# Fitting a minibinder to a thioesterase surface

This thioesterase site mixes aromatic and aliphatic side chains with acidic and basic ones. The chemical problem is to cover the oily surface without burying a charge that has no partner. All structures and binding outcomes here come from computation, and none has been measured in an experiment.

Target sequence: MSPRKSTTQAKLAEAPVANEATGTADATSKGGSDAALFVATLDVRWRDLDAFNHVNNANYLTYLEEARLQWLKGVREWFSETAMPVLAASTLNYRQSIAWPASLHIELRRERLGNSSITLAHRIVDADDTSRLYCDGHVVLVWMNPITGKPVSLPEAIRVAANEHKSD

Starting binder, 69 residues: QSLEDIVLNDPDLSEVERRQARRFFRLARKVREKNGLDATFVRAMAAFFFSFSEEGREILLENLERLAQ

Predicted complex (target, then binder):
């Protein structure tokens, strides 16, 4: 059985989040829209469970990562040699256990857009009963230069994508 | 012992992960060379790449291929 090594815990003690300082917080920080930025779909895998038929808490972070990557897949050049996203913070509220089998919708909403960062609110709901809320919270992504380790301005493609909505 | 050798000789990697790692190092070197970047770039990119799940790594590799072109 392959050992897993997932370190989504904040291993960023090294990154001097020098308060990327929303010093110019006027750009596009118009209160969050209620429309979802993106809705990811995914089926729970048997391998995701603990011994009690519940999704292991660590895998919630993996699901959220996969959801963000489903969104980012459609954004050309979402990272580059000078700008890479780093997960700077996450907050998860575990509302209900997820059992197998289940299909999930992971809703992402733009809560805040900073100069170097984006805050994405998230909800994990059952795809067949969206009133069944499994988890909610938010994550903060910061784009950083991989060589200098310092925050950089969001790639333009990210800024554009963060302002698109699925309208209805 | 290079970072690539350390990673590729990790006995805990699956075949899929090993294939992803080989592809990653090839592409990361191309991006470094194309842009004249310091050798530390590959290490920084590796830390970023290997923090993702297997599925996430495939998405990263697609973008990395575009950067390497």
């Amino acid at each position: 059985m392959s050992p897993r090594k997932s370190t989504t815990q904040a291993k960023l003690a090294e990154a001097p989040v020098a308060n990327e300082a929303t010093g110019t917080a006027d750009a596009t920080s118009k209160g969050g829209s209620d429309a979802a930025l993106f809705v990811a779909t995914l089926d729970v895998r048997w391998r995701d469970l603990d011994a009690f038929n519940h999704v292991n808490n660590a895998n919630y972070l993996t699901y959220l990562e996969e959801a963000r990557l489903q969104w980012l897949k459609g954004v050309r050049e979402w990272f580059s040699e000078t700008a890479m996203p780093v997960l700077a913070a996450s907050t998860l509220n575990y509302r209900q256990s997820i059992a197998w089998p289940a299909s999930l919708h992971i809703e992402l909403r733009r809560e805040r857009l900073g100069n170097s960062s984006i805050t994405l609110a998230h909800r994990i709901v059952d795809a067949d009963d969206t009133s069944r809320l499994y988890c909610d919270g938010h994550v903060v992504l910061v784009w950083m230069n991989p060589i200098t380790g310092k925050p950089v301005s969001l790639p333009e493609a990210i800024r554009v994508a963060a302002n698109e909505h699925k309208s209805d | 012992q290079s970072l690539e050798d350390i990673v590729l000789n990790d006995p805990d990697l699956s075949e899929v992960e090993r294939r992803q790692a080989r592809r990653f190092f090839r592409l990361a070197r191309k991006v470094r060379e194309k842009n004249g970047l310091d050798a530390t770039f590959v290490r920084a990119m590796a830390a970023f790449f290997f923090s993702f799940s297997e599925e996430g790594r495939e998405i990263l590799l697609e973008n990395l291929e575009r950067l390497a072109q």

Each variant is built on and compared with the reference, the best design so far. Mutations are always in the binder.

## Helix 4 and the loops

Q: Binder Asp38, in a loop, grazes target Ile147, while Leu67 in helix 4 rests on target Phe79 and Ser80. What do Asp38Glu and Leu67Tyr do together?

A: The variant is predicted to bind worse. It has no reliable placement on the target, so neither enlargement can be singled out.

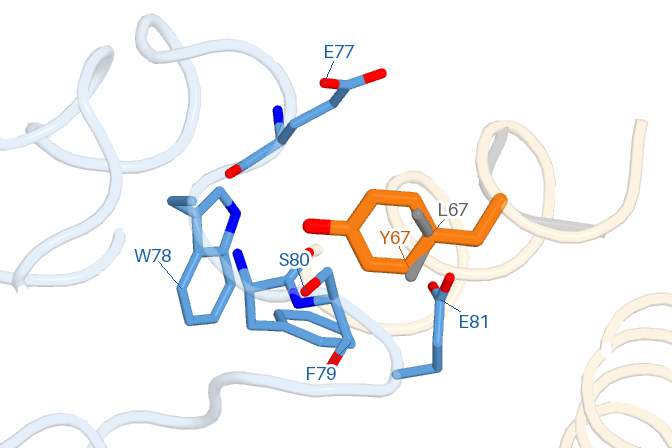
Leu67Tyr overlaid on the reference's pose near target Phe79 and Ser80, with the old side chain gray, the new one orange and target residues blue. In every panel, a dashed line is a polar contact in that particular model; the discussion ignores those that don't recur across predictions.

Q: Loop residue Phe52 lies against target Glu65 and Leu69, and Ile59 in helix 4 against target Leu69 and Lys73. How does Phe52Tyr with Ile59Trp fare?

A: It scores below the reference. Tyr52 keeps the same partners and Trp59 adds target Gln70, but binder Phe41 loses target Met84 and binder Leu60 loses target Leu69. The bulkier rings may disturb neighboring packing.

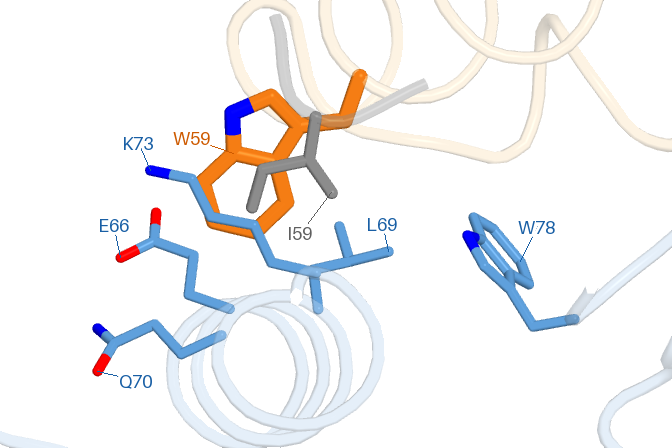
Ile59Trp with target Leu69, Gln70 and Lys73.

## Helix 3 and its flanks

Q: Ala44 in helix 3 sits against target Pro146. What follows from Ala44Tyr?

A: Predicted binding diminishes, and the complex becomes uncertain. A phenol ring may need more room than this spot offers.

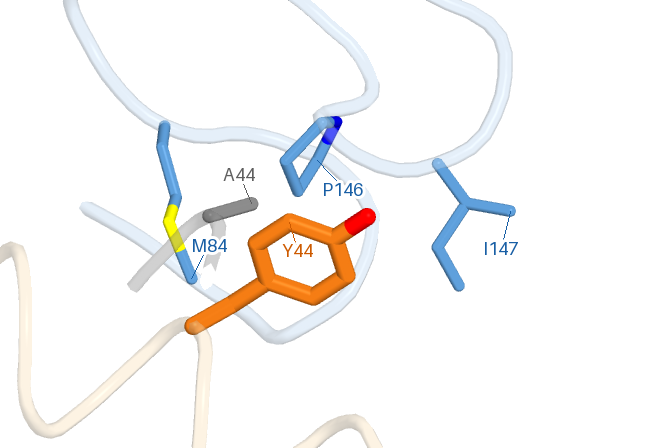
Ala44Tyr with target Met84, Pro146 and Ile147.

Q: Phe52 touches target Glu65 and Leu69, and Leu67 touches target Phe79 and Ser80. What if Phe52Tyr is paired with Leu67Asp?

A: The pair comes out far behind in the prediction, with no dependable pose. Tyr52 kept its contacts earlier, so suspicion falls on a carboxylate beside target Phe79, though this mutation is not isolated.

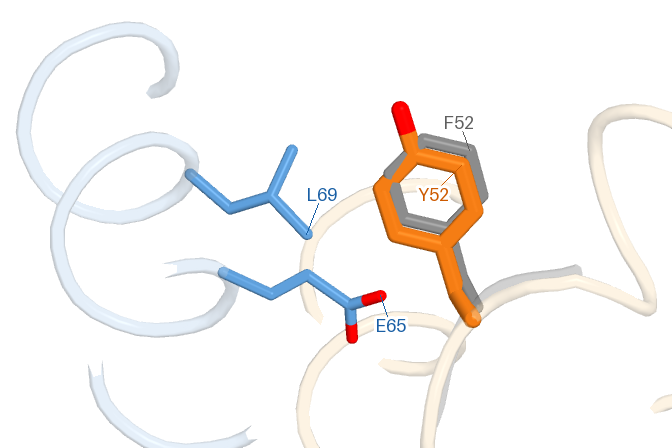
Phe52Tyr with target Glu65 and Leu69.

Q: Asn35 in helix 2 meets target Glu81. How does Asn35Tyr compare?

A: It is predicted to bind much worse and finds no convincing position. The ring might crowd the interface edge, but the contacts do not establish a cause.

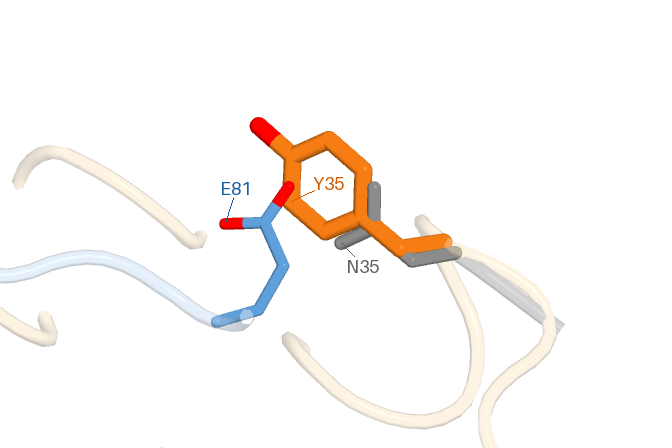
Asn35Tyr overlaid on the reference's pose beside target Glu81.

Q: Thr40 in helix 3 brushes target Ile147, and Leu64 in helix 4 leans on target Phe79. What comes of Thr40Met with Leu64Glu?

A: The variant scores far below the reference, and its placement is unreliable. Replacing a hydrophobic neighbor of target Phe79 with an acid is a plausible cost, although Met40 may contribute.

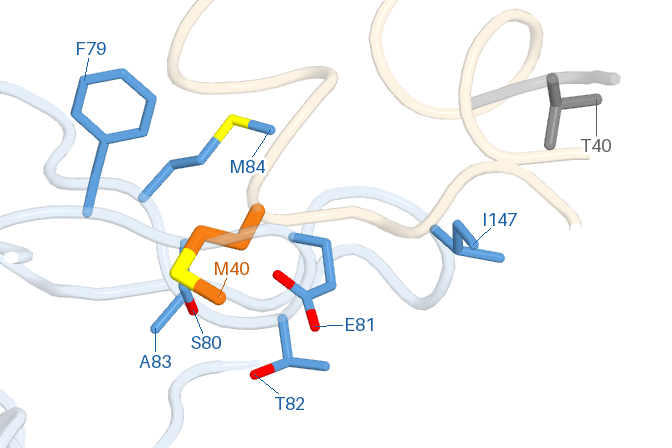
Thr40Met overlaid on the reference's pose near target Glu81, Met84 and Ile147.

## Around target Trp78

Q: Ala44 contacts target Pro146. Asn63 in helix 4 lies on target Trp78 and Phe79 and hydrogen-bonds to the backbone of target Glu77 and Phe79. What do Ala44Thr and Asn63Ile bring?

A: The pair is predicted to boost binding, and both mutations enter the reference. Thr44 stays on target Pro146, while Ile63 gives up the hydrogen bonds and settles against target Lys73 and Trp78. Nonpolar packing on the indole and the lysine's carbon chain may repay that loss, but the credit cannot be divided.

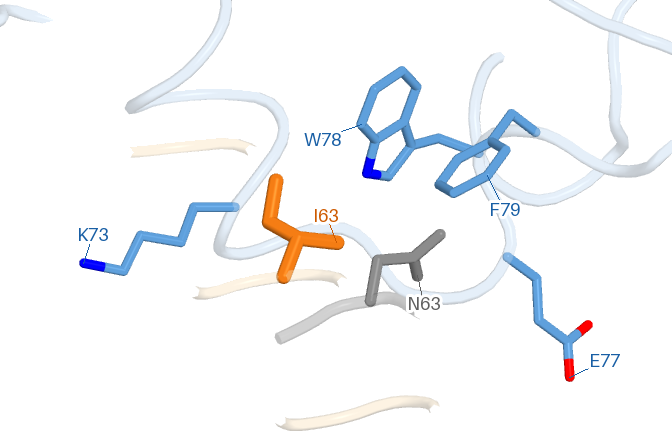
Asn63Ile with target Lys73, Glu77, Trp78 and Phe79.

Q: Arg32 in helix 2 has no lasting target contact, while Phe48 in helix 3 nestles among target Trp78, Met84 and Pro85. What about Arg32Ala with Phe48Met?

A: Predicted binding is much worse, with no trustworthy pose. Flexible methionine probably fills this space less well than a flat ring, though losing Arg32 could also matter.

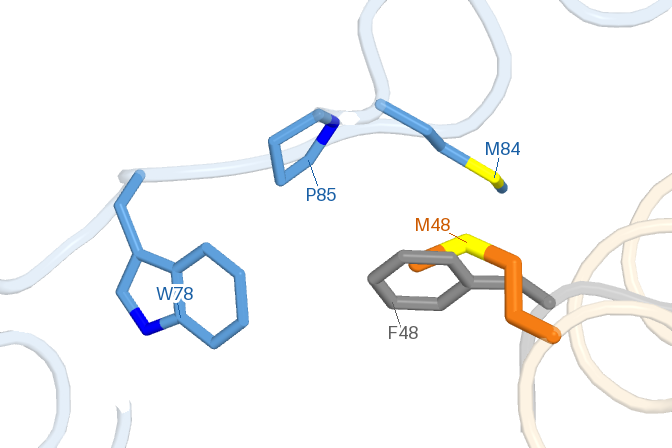
Phe48Met overlaid on the reference's pose among target Trp78, Met84 and Pro85.

Q: Ile63 rests on target Lys73 and Trp78. How does Ile63Leu perform?

A: It falls far behind in the prediction, and the docking is uncertain. These residues are isomers, so side-chain shape seems to matter beyond hydrophobicity.

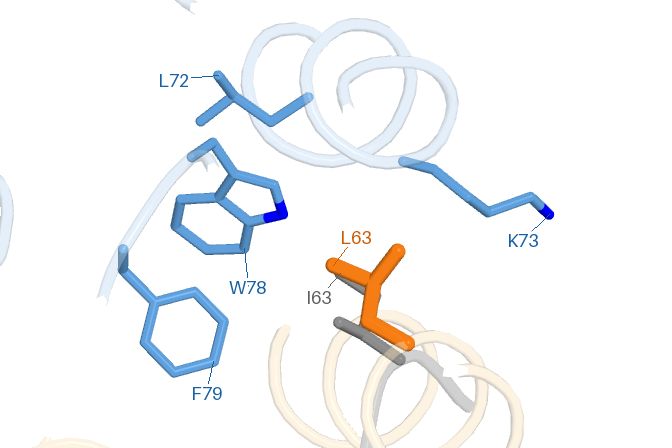
Ile63Leu with target Lys73, Trp78 and Phe79.

## The target's N-terminal segment and Leu69

Q: Glu17 in helix 2 skims target Arg4, and Phe52 covers target Glu65 and Leu69. What results from Glu17Phe with Phe52Ile?

A: The variant scores far below the reference, without a settled pose. Isoleucine may not span the surface that a ring covers, but the effect of Phe17 is inseparable from this.

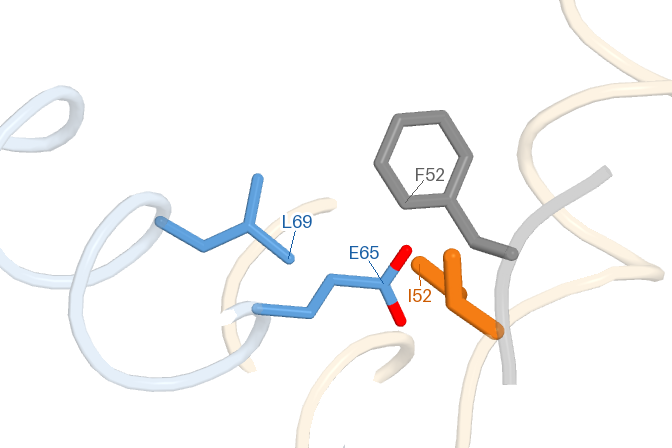
Phe52Ile with target Glu65 and Leu69.

Q: Phe50 in helix 3 touches target Leu12, and its backbone hydrogen-bonds to target Gln9. What does Phe50Leu do?

A: It is predicted to diminish binding sharply, leaving the placement in doubt. Leucine retains the backbone groups, so the loss presumably involves the ring's packing, on the target or within the binder.

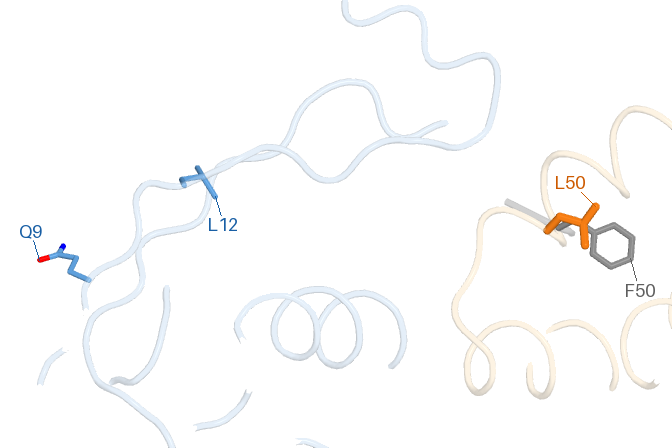
Phe50Leu with target Gln9 and Leu12.

Q: Leu60 in helix 4 contacts target Leu69 and Trp78. What happens with Leu60Glu?

A: Binding is predicted to be far worse, and no credible pose emerges. A carboxylate between these hydrophobic residues would likely shed water without gaining a countercharge.

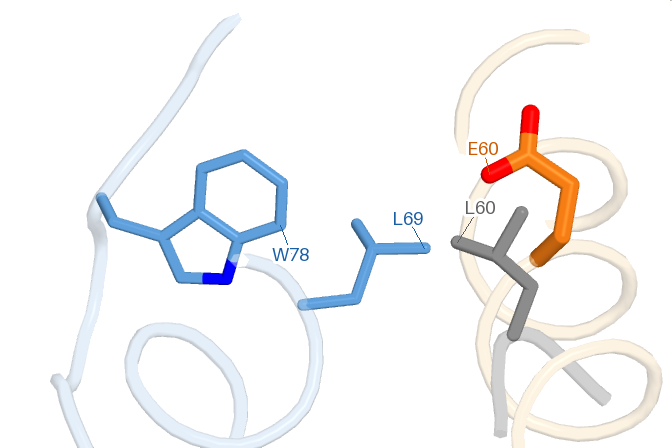
Leu60Glu with target Leu69 and Trp78.

## Target Pro146 and the charged patch

Q: Glu17 has a glancing contact with target Arg4, and Thr44 sits on target Pro146. How does Glu17His with Thr44Ile fare?

A: It comes out behind in the prediction. His17 makes no steady contact, and Ile44 adds target Ile147. The pose shifts, and binder Val7 and Asp10 lose target Thr8. Extra bulk at 44 might displace the binder, though either mutation could be responsible.

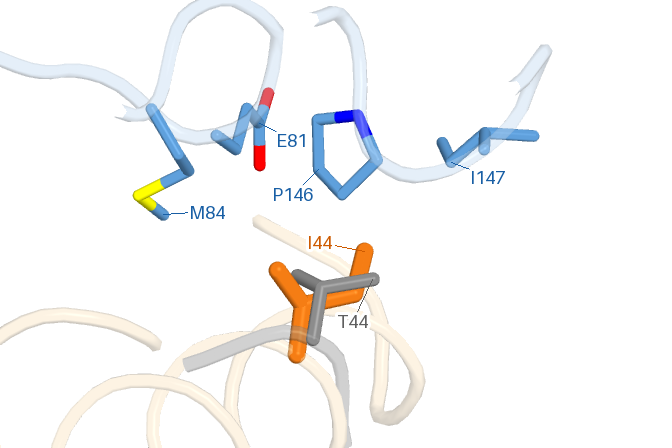
Thr44Ile with target Met84, Pro146 and Ile147.

Q: Glu55, near the start of helix 4, touches target Arg45, Thr62 and Glu66, forms a salt bridge with target Arg47 and lies near target Asp48. What is the effect of Glu55Pro?

A: It is predicted to bind better and becomes the reference. Pro55 keeps the packing but loses both the salt bridge and the repulsion from target Asp48. The pose shifts, bringing binder Thr44 onto target Met84 and binder Phe48 onto target Phe79, while some contacts with the target's N-terminal segment disappear. Proline suits a helix's first turn, and a rigid, neutral residue may fit these mixed charges better.

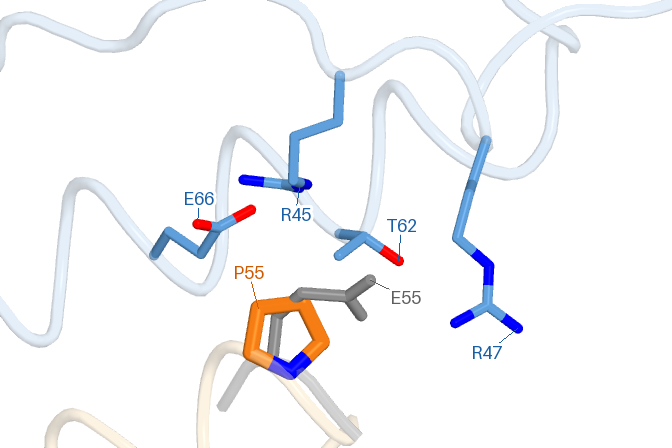
Glu55Pro with target Arg45, Arg47, Thr62 and Glu66.

## Around target Phe79

Q: Phe48 now touches target Trp78, Phe79, Met84 and Pro85. What does Phe48Gln do?

A: It scores far below the reference and cannot be placed reliably. A polar amide is probably a poor substitute for a ring in this hydrophobic hollow, consistent with the earlier Met48 variant.

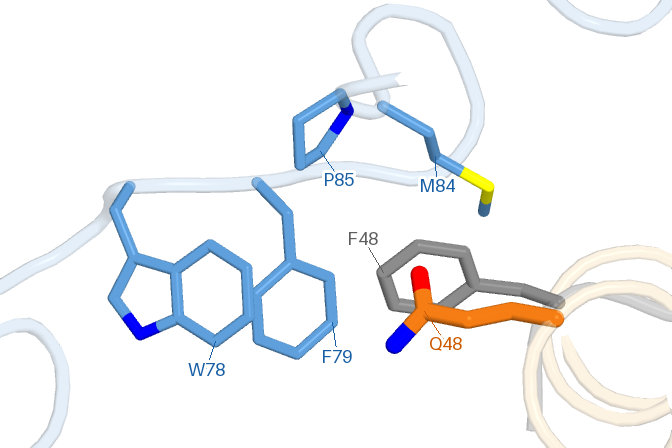
Phe48Gln overlaid on the reference's pose among target Trp78, Phe79, Met84 and Pro85.

Q: Leu60 lies against target Leu69 and Trp78. How does Leu60Phe compare?

A: It comes out ahead in the prediction and is carried forward. Phe60 keeps target Trp78 and exchanges target Leu69 for Phe79, while binder Thr44 gains target Glu81. Aromatic packing likely suits this spot, where glutamate fared poorly.

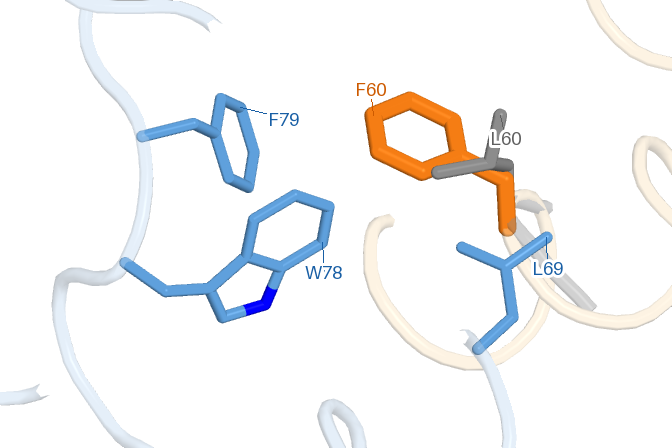
Leu60Phe with target Leu69, Trp78 and Phe79.

Q: Thr40 now just reaches target Glu81, and Leu67 rests on target Phe79. What follows from Thr40Gly with Leu67Arg?

A: Predicted binding is essentially unchanged, so the reference stays. Gly40 has no steady contact, while Arg67 lies on target Phe79 and hydrogen-bonds to its backbone. Arginine's long carbon chain may stand in for leucine in a way aspartate cannot.

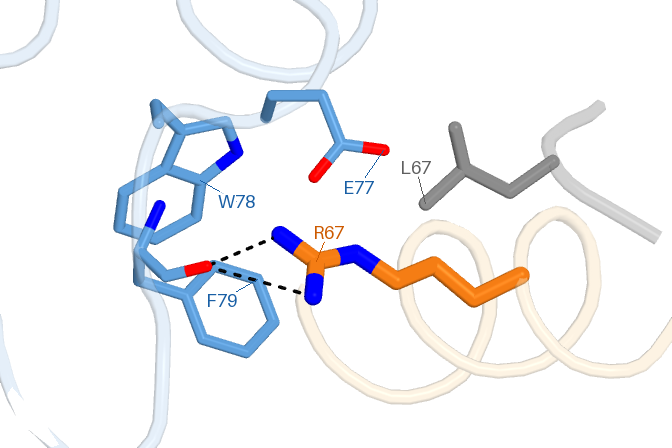
Leu67Arg with target Glu77, Trp78 and Phe79.

## What this target wants

The best design carries Ala44Thr, Glu55Pro, Leu60Phe and Asn63Ile. It is predicted to bind far better than the start, with a confidently modelled interface.

Final binder: QSLEDIVLNDPDLSEVERRQARRFFRLARKVREKNGLDATFVRTMAAFFFSFSEPGREIFLEILERLAQ

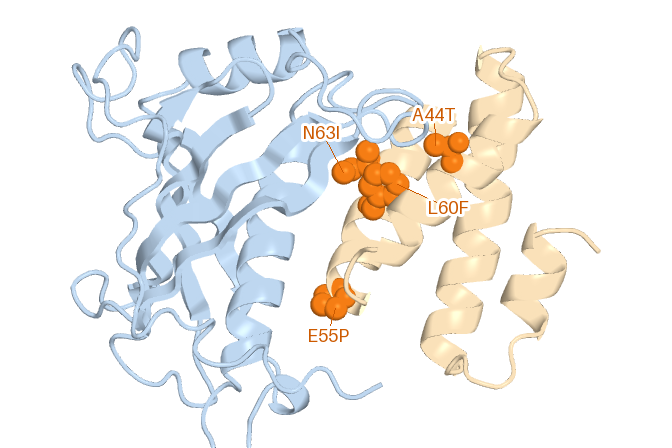
The whole final complex, with the target pale blue, the binder pale orange and side chains that differ from the start as orange spheres.

The predictions favor a hydrophobic center, with phenylalanine at binder positions 48 and 60 against target Trp78 and Phe79, supported by Met45. Isoleucine suits position 63, on target Lys73 and Trp78, far better than leucine does. Binder Phe52 and Ile59 cover target Leu69, a small residue such as threonine fits at 44 beside target Pro146, and proline is favored at 55. Around this center, binder Glu54 and Glu62 form modelled salt bridges with target Arg47 and Lys73.

The predictions disfavor a large ring at binder position 35 or 44, glutamine at 48, leucine in place of Phe50 and an acid at 60. Acids at 64 and 67, near target Phe79, also look risky, although both appear only alongside another mutation.